# Shaping a minibinder against a DUF2226 domain-containing protein

The surface covered by this binder had two parts: the exposed edge of a β-strand and, beside it, a hydrophobic patch running up against a helix, with charged residues around the rim. It belonged to a DUF2226 domain-containing protein. The 63-residue minibinder laid one strand along that edge and brought two helices to the patch.

Target sequence: MEIDAYRMAGGKLLLTIGRLNIELEEEYANELRKQLEMTEWLEGLLELDEERLDDFREDMLVLITTESEIEMAPREKGLATQFMKGEYTKATLKNILELGMRADIDATRRIVSKYLS

Starting binder sequence: NEPIIYRFEYDGKVILELTYDEEGIAKDFLNSLAERLRAADGKDEMIEAGDSFAQDIIDYVNQ

Computed backbone of the complex, before any changes:
Amino acid sequence: MEIDAYRMAGGKLLLTIGRLNIELEEEYANELRKQLEMTEWLEGLLELDEERLDDFREDMLVLITTESEIEMAPREKGLATQFMKGEYTKATLKNILELGMRADIDATRRIVSKYLS
Amino acid sequence: NEPIIYRFEYDGKVILELTYDEEGIAKDFLNSLAERLRAADGKDEMIEAGDSFAQDIIDYVNQ
């Protein structure tokens, strides 16, 4: 079972989607990589109970609002507002992960790992 | 001195390799894949999108 993005030497990525593998320069792969990572994370996050999702929310809000400046489109703000109210859907979780990765992908990975271990 | 920029493999076999001269073709395929992945609703649908994408490349190569 393989959906993965693996960094290779020389600034290249190996993207894996099942039996499909793509080698390309990292700068051309960014959107694809984000989609692959999000799918793995979303499945795990959707299985968490509400108490753990509330803790995840607090960590992500700190990242999004106080540790970085990011611009949000109107739809992104709407979904983020729903997330802040405790609405945990695929759409709100995907949105907050996208915002977190835009702010700081390493911090987002650390937060996600805390809850999906 | 950098002939291969994009390499697409399926089921362990190289199905397409593209160079800088073919960047437009590569971008078209990558944009198509990105759209399929964005529309996919879960891991199983993303894997199916990958299989479908690979078939489109194979069809392209076979003309």

All structures and binding outcomes here were computed, and none came from an experiment. In each round, a script made substitutions in the best design so far, called the reference. Residues belong to the binder unless labelled as the target's.

## The paired strands

Round 1 put valine in place of Tyr6, asparagine in place of Phe8 and arginine in place of Lys43. The two rings had rested on target Tyr28 and Ile22, respectively, while the lysine touched target Met1 and Ile3 and paired with target Glu43. The combination was worth a look because it was predicted to impair binding severely. No reliable bound arrangement emerged, possibly because a small polar asparagine could not cover the target's isoleucine.

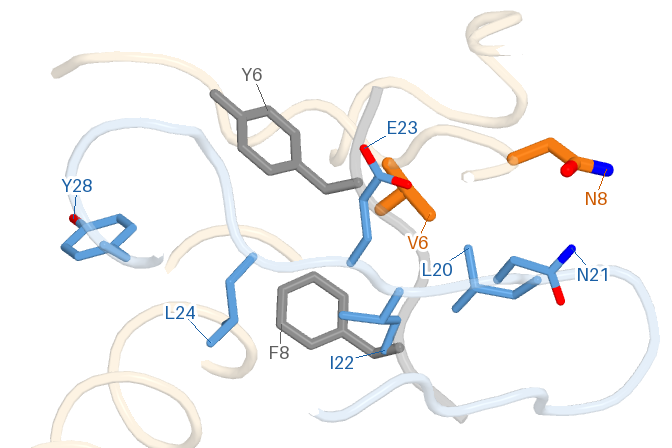
Valine in place of Tyr6 and asparagine in place of Phe8 near target Ile22, Leu24 and Tyr28, with old side chains gray, new ones orange and target residues blue. In every panel, a dashed line is a polar contact in that particular model; the description keeps to bonds found in a majority of the models.

Round 2 tried glutamate in place of Arg7, leucine in place of Phe8 and glutamine in place of Arg38. Arg7 had formed a salt bridge with target Glu23, Phe8 covered target Ile22, and Arg38 grazed target Gln35 and Lys94. Applied together, these were predicted to be detrimental. The binder shifted, with Leu8 still on target Ile22 and Gln38 reaching target Thr39 and Glu43. Glu7 kept its backbone hydrogen bond but faced a like charge, a likely cost.

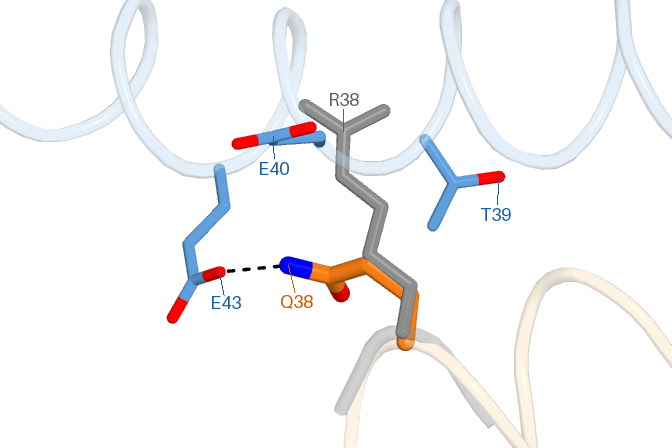
Glutamine in place of Arg38 near target Thr39 and Glu43, with the old binder overlaid on the new pose.

Round 3 paired valine in place of Tyr6 with serine in place of Glu9. Tyr6 had leaned on target Tyr28, and Glu9, backbone-bonded to target Asn21, sat close to target Glu23. The pair made the binder bind better in the prediction, and this became the reference. Val6 met target Leu24, while Ile5 took over the contact with target Tyr28 and bonded to the backbone of target Glu25. Longer strand pairing and less charge repulsion may both have helped.

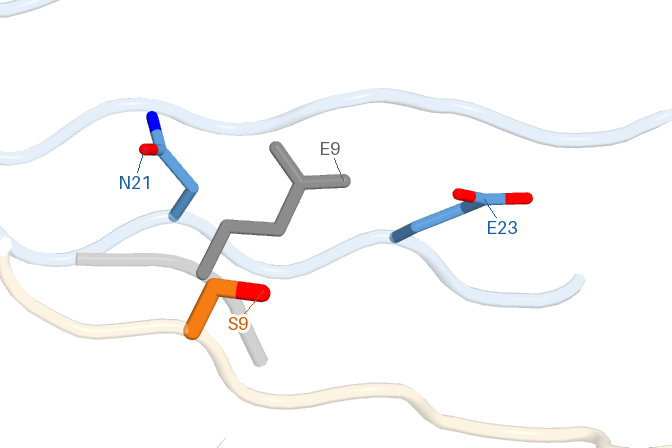
Serine in place of Glu9 beside target Asn21 and Glu23.

## The helices and the neighboring strand

Round 4 introduced glycine in place of Leu33, proline in place of Asp51 and leucine in place of Phe53. Leu33 had touched target Leu32 and Phe53 target Leu20, while Asp51 hardly reached target Arg19. This sequence was predicted to bind far more loosely, and it could not be placed with confidence. Glycine and proline both tend to destabilize helices, so the fold itself may have suffered.

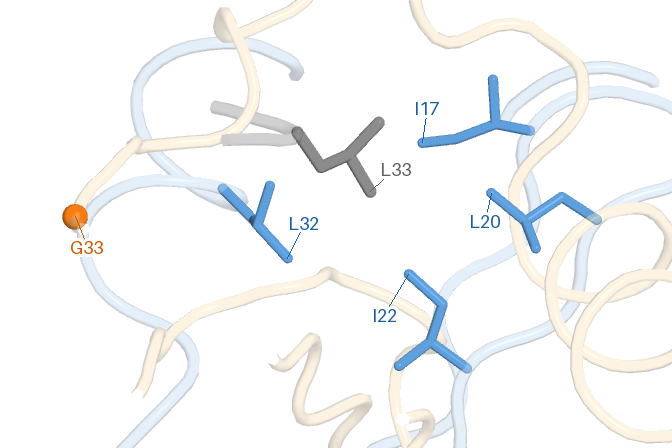
Glycine in place of Leu33, overlaid on the earlier pose near target Ile17, Leu20, Ile22 and Leu32.

Round 5 used tyrosine in place of Arg7, glutamate in place of Leu37 and glutamate in place of Asp41. Arg7 had paired with target Glu23, Leu37 lay against target Ile17 and Gln35, and Asp41 brushed target Lys90. With these, the modelled association seemed to deteriorate sharply. Tyr7 touched target Glu23 without a salt bridge, Glu41 found no lasting partner, and Glu37 pressed a charge against target Ile3 and Ile17, probably a poor match.

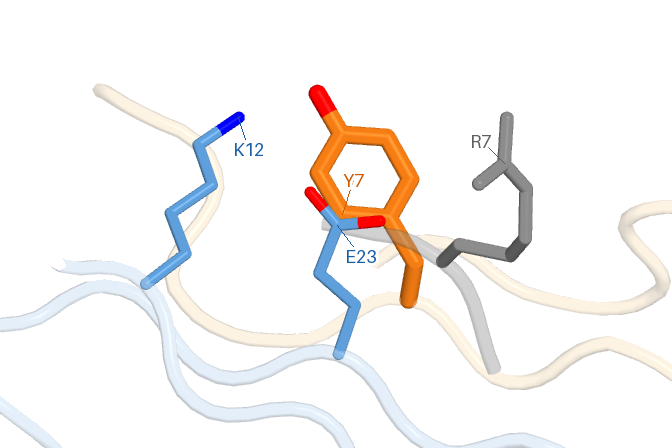
Tyrosine in place of Arg7 near target Lys12 and Glu23.

Round 6 combined asparagine in place of Phe8, which had covered target Ile22, with leucine in place of Ala34, which had touched target Glu31. Predicted engagement was greatly reduced relative to the reference. There was no dependable complex to inspect, but the same thing had happened with Asn8 before, which cast suspicion on that substitution.

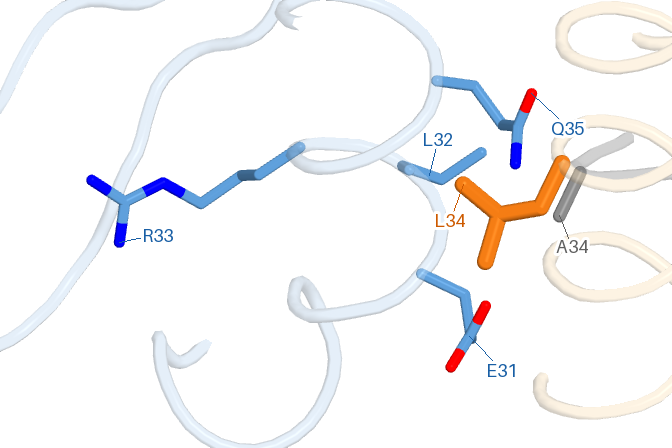
Leucine in place of Ala34, overlaid on the earlier pose near target Glu31, Leu32 and Gln35.

Round 7 brought glutamate in place of Asp11 and threonine in place of Leu37. Asp11 had made a salt bridge with target Arg19, and Leu37 had contacted target Ile17 and Gln35. The pair deserved attention because it impaired predicted binding. Glu11 kept the charge yet lost the salt bridge, and Tyr10 lost its hydrogen bond to the same arginine, suggesting that side-chain length mattered. Thr37 touched target Ile3 but offered less hydrophobic surface.

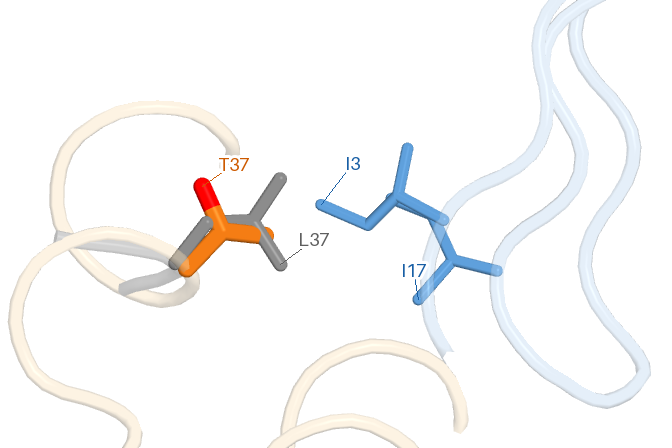
Threonine in place of Leu37 near target Ile3 and Ile17, with the old binder overlaid on the new pose.

Round 8 placed valine in place of Tyr20, alanine in place of Leu33 and glutamine in place of Asp51. Leu33 had sat against target Leu32, whereas Tyr20 only skimmed target Glu25 and Tyr28, and Asp51 target Arg19. In this binder, the set was predicted to be highly detrimental. None of the new residues held a steady contact, and the binder shifted. Alanine was probably too short to stand in for leucine.

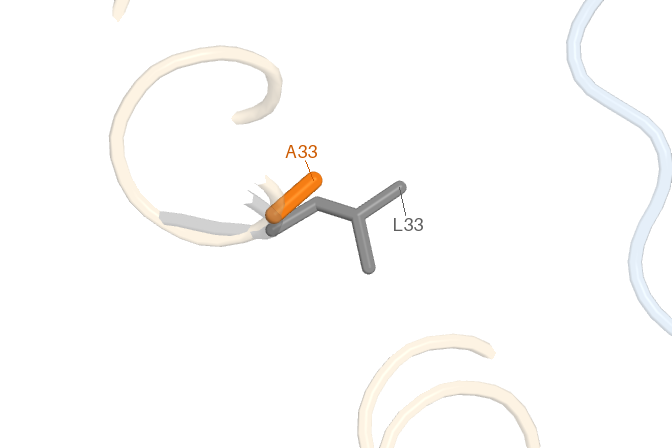
Alanine in place of Leu33, with the old binder overlaid on the new pose and no target residue near enough to draw.

## Along the target's edge strand

Round 9 tested phenylalanine in place of Tyr10, proline in place of Tyr20 and alanine in place of Gly50. Tyr10 had touched target Leu20 and hydrogen-bonded to target Arg19. Tyr20 had faint contact with target Glu25 and Tyr28, as did Gly50 with target Ile17 and Leu20. The changes made little difference to computed binding and were not kept. Phe10 lost the hydrogen bond and the leucine contact, Pro20 stayed clear, and Ala50 settled onto target Ile17 and Leu20, so losses and gains may have cancelled.

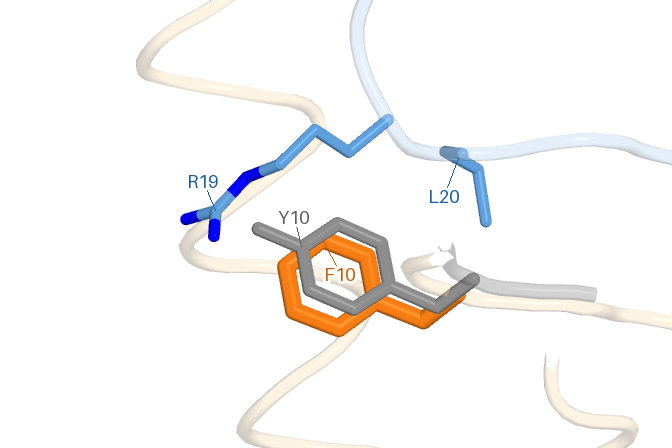
Phenylalanine in place of Tyr10 beside target Arg19 and Leu20.

Round 10 put leucine in place of Ile5, histidine in place of Phe8 and aspartate in place of the binder's Glu23. Ile5 had contacted target Glu25 and Tyr28, Phe8 covered target Ile22, and Glu23 hydrogen-bonded to target Tyr28 near target Glu27. The resulting sequence was expected to bind much more loosely. Its placement was uncertain, as in the other rounds with a polar residue at position 8, although any of the three could have contributed.

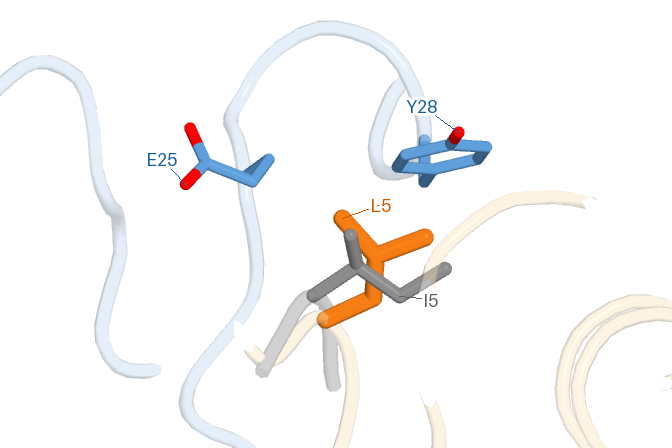
Leucine in place of Ile5, overlaid on the earlier pose near target Glu25 and Tyr28.

Round 11 tried alanine in place of both Ser9, backbone-bonded to target Asn21, and Gly50, just within reach of target Ile17 and Leu20. With these, the predicted association seemed to hold, and the reference stayed unchanged. Ala9 preserved the backbone bond, suggesting that the serine hydroxyl was dispensable. Ala50 again made fuller contact without evident benefit.

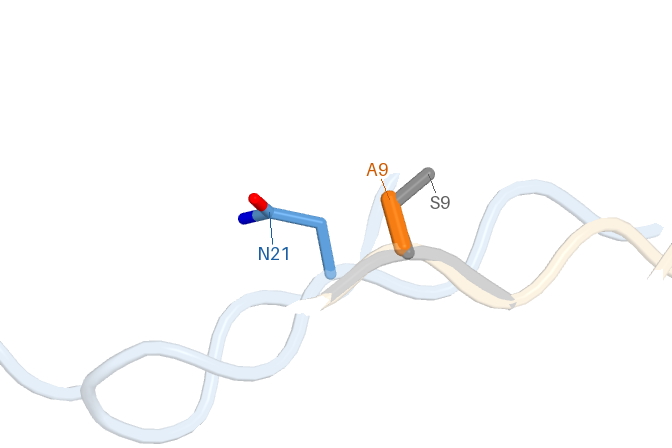
Alanine in place of Ser9 beside target Asn21.

## The first helix and the target's helical face

Round 12 introduced methionine in place of Leu33, threonine in place of Ala39 and leucine in place of Phe53. Leu33 had met target Leu32 and Phe53 target Leu20, while Ala39 had no regular partner. Computed engagement fell far below the reference. Met33 turned to target Ile17 and Ile22, Leu53 stayed on target Leu20, and Thr39 remained free. The first helix lost contacts with target Tyr28 and Gln35, hinting that repacking had unseated it.

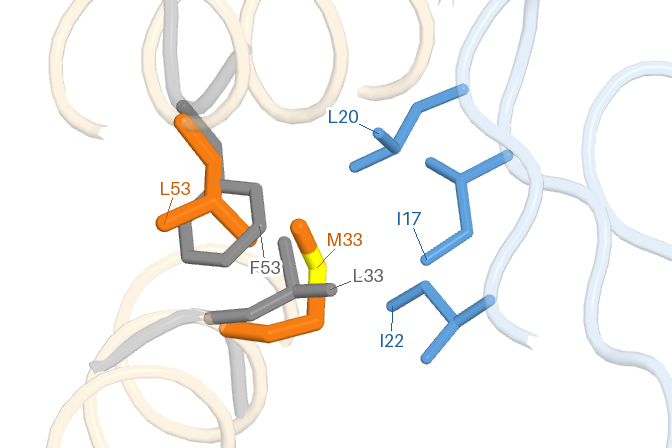
Methionine in place of Leu33 and leucine in place of Phe53 near target Ile17, Leu20 and Ile22, with the old binder overlaid on the new pose.

Round 13 combined threonine in place of Leu33 with leucine in place of Ala34, whose partners had been target Leu32 and Glu31, respectively. The pair was notable for badly impairing predicted binding. Leu34 reached target Leu32 and Leu36, but Thr33 made only glancing contacts and Asp11 lost its salt bridge. Short, polar threonine probably filled the space poorly.

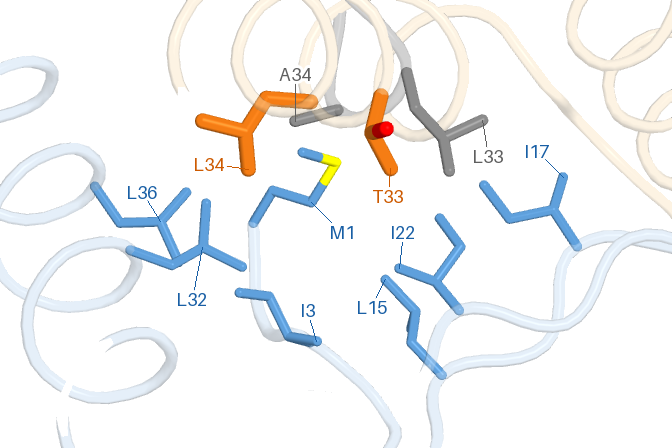
Threonine in place of Leu33 and leucine in place of Ala34 near target Ile17, Leu32 and Leu36, with the old binder overlaid on the new pose.

Round 14 used isoleucine in place of Asp11, methionine in place of Leu37 and phenylalanine in place of Asp41. Asp11 had paired with target Arg19, Leu37 touched target Ile17 and Gln35, and Asp41 grazed target Lys90. Together, these were predicted to be very detrimental, and no convincing complex formed. Replacing two loop acids with greasy groups plausibly suited their positively charged neighbors badly.

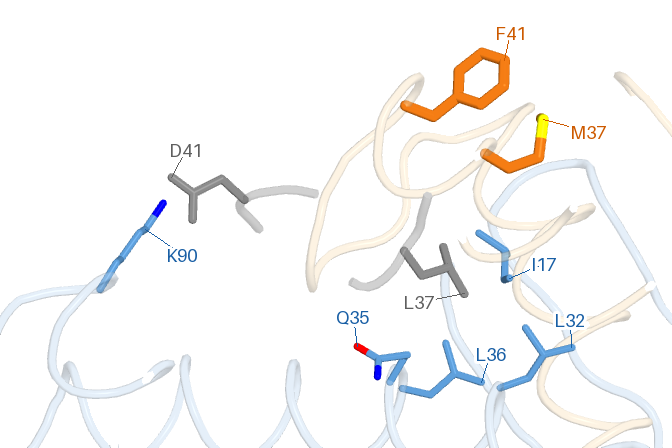
Methionine in place of Leu37 and phenylalanine in place of Asp41, overlaid on the earlier pose near target Ile17, Gln35 and Lys90.

Round 15 brought serine in place of Pro3, proline in place of Tyr20 and leucine in place of Ala34. Pro3 had no stable contact, Tyr20 skimmed target Glu25 and Tyr28, and Ala34 touched target Glu31. These made for better predicted binding, and all three entered the reference. Ser3 and Pro20 held no contacts, but Leu34 spanned target Glu31, Leu32 and Gln35, and Asp41 gained a salt bridge with target Lys94. Leucine's reach was the likeliest benefit, perhaps masked earlier by the loss of Phe8 or Leu33.

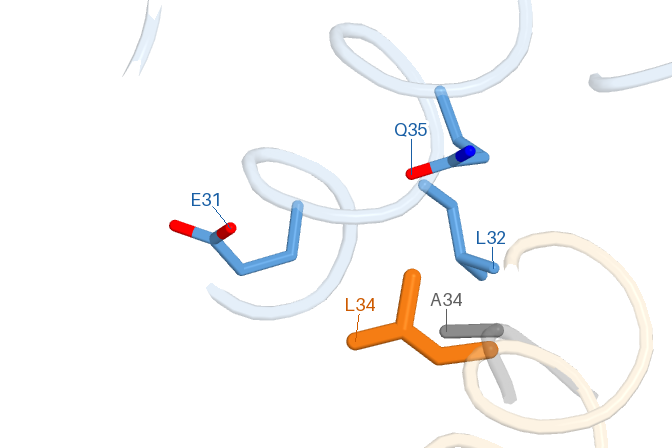
Leucine in place of Ala34 beside target Glu31, Leu32 and Gln35.

## The flanks and loops

Round 16 tested lysine in place of Val6, tyrosine in place of Ser9 and phenylalanine in place of Met46. Val6 had touched target Leu24, Ser9 bonded to target Asn21, and Met46 nestled among target Ile3, Leu36 and Thr39. This sequence bound far more loosely in the model. Tyr9 and Phe46 retained the old partners, but Lys6 lay beside target Lys12, and Pro-free neighbors Ile4 and Ile5 lost backbone hydrogen bonds. Repulsion may have disturbed that end of the strand.

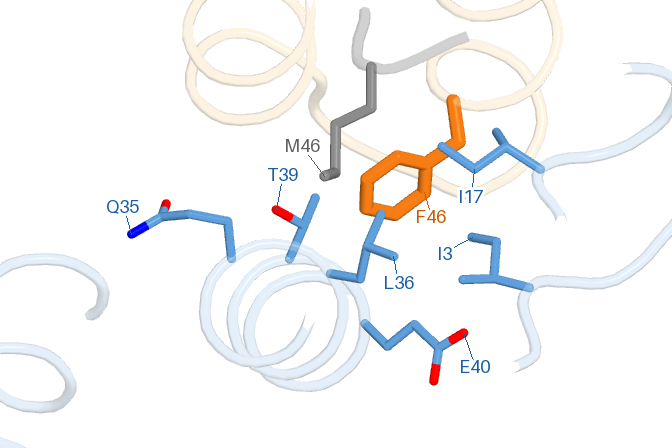
Phenylalanine in place of Met46 among target Ile3, Leu36 and Thr39.

Round 17 put tryptophan in place of Val6, arginine in place of Leu34 and tyrosine in place of Asp41. Val6 had met target Leu24, Leu34 spanned target Glu31, Leu32 and Gln35, and Asp41 paired with target Lys94. With these, the computed association seemed to weaken greatly. Trp6 added target Tyr28, Arg34 kept target Leu32 and Gln35, and Tyr41 traded the salt bridge for target Thr39 and Glu40. Leu33 lost target Leu20 and Leu32, so the extra bulk may have propped the surfaces apart.

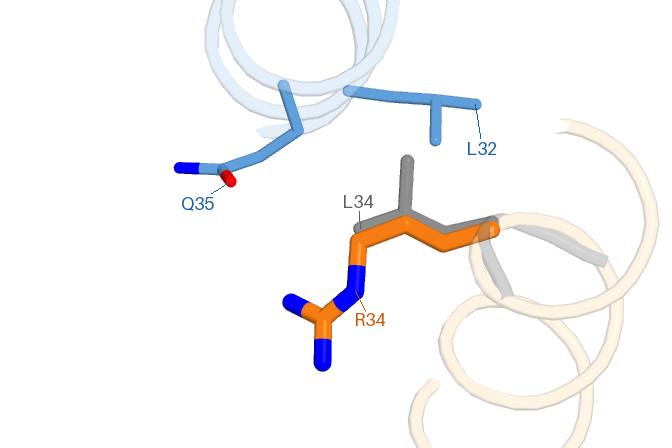
Arginine in place of Leu34 near target Leu32 and Gln35, with the old binder overlaid on the new pose.

Round 18 tried proline in place of Ile4, aspartate in place of Ala39 and serine in place of Gly42. The Ile4 backbone had bonded to target Lys12, while Ala39 and Gly42 brushed target Lys94 and Thr39, respectively. Predicted engagement improved, and this became the reference. Pro4 kept the bond, Asp39 remained marginal, and Ser42 met target Glu43. Leu30, Leu37 and Ala40 gained contacts with target Tyr28, Leu36 and Thr39, respectively, suggesting better seating overall despite a few lost contacts.

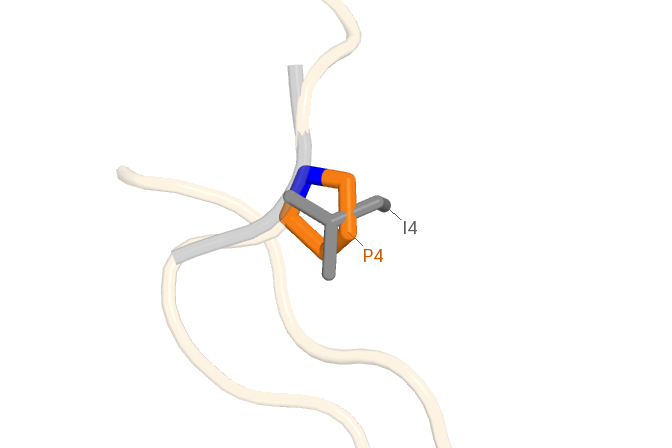
Proline in place of Ile4, with no target residue near enough to draw.

Round 19 introduced asparagine in place of Asp11 and tyrosine in place of both Lys27 and Phe53. Their respective partners had been target Arg19, Tyr28 and Leu20. The set merited a look because it strongly impaired predicted binding. All three partners remained, but neutral Asn11 could not form the salt bridge, and Tyr10 lost its hydrogen bond to target Arg19. The Tyr53 hydroxyl may also have been unwelcome in hydrophobic surroundings.

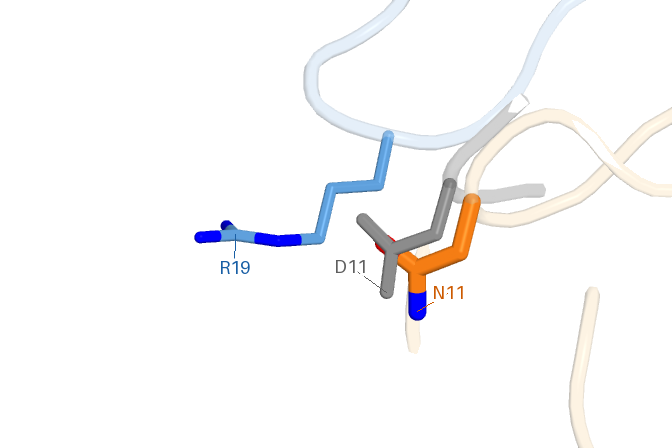
Asparagine in place of Asp11 beside target Arg19.

## The whole interface

The best design came from round 18 and was predicted to bind far better than the start. It carried Val6 and Ser9 from round 3, Ser3, Pro20 and Leu34 from round 15, and its own Pro4, Asp39 and Ser42.

Final binder sequence: NESPIVRFSYDGKVILELTPDEEGIAKDFLNSLLERLRDADSKDEMIEAGDSFAQDIIDYVNQ

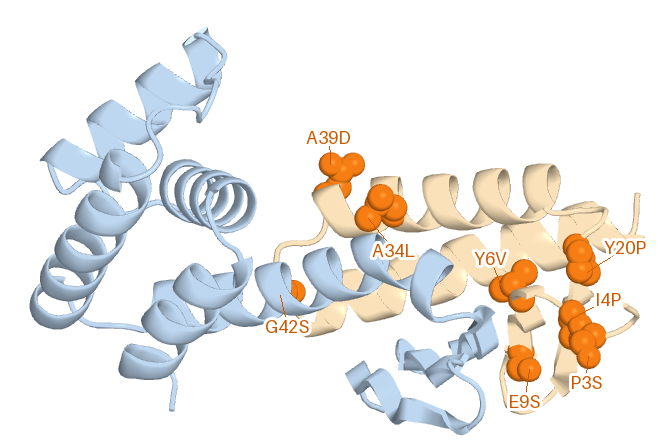
The final complex, with the target pale blue, the binder pale orange and side chains that differ from the start as orange spheres.

Because substitutions always came in groups, preferences at single positions remain inferences. Along the edge strand, the predictions favored backbone pairing with target Arg19, Asn21 and Glu23, supported by complementary charges: Arg7 for target Glu23 and specifically aspartate at position 11 for target Arg19. They also favored compact, hydrophobic Val6, phenylalanine at position 8 over target Ile22, and a small neutral residue at position 9.

Across the hydrophobic patch, the predictions favored leucines at positions 33, 34 and 37, with Met46 and Phe53 alongside and Asp41 facing target Lys94 at the rim. They weighed against polar residues at positions 8 and 37, every replacement tried for Leu33, bulky rings at position 41, helix breakers within the helices, and like charges facing each other across the paired strands.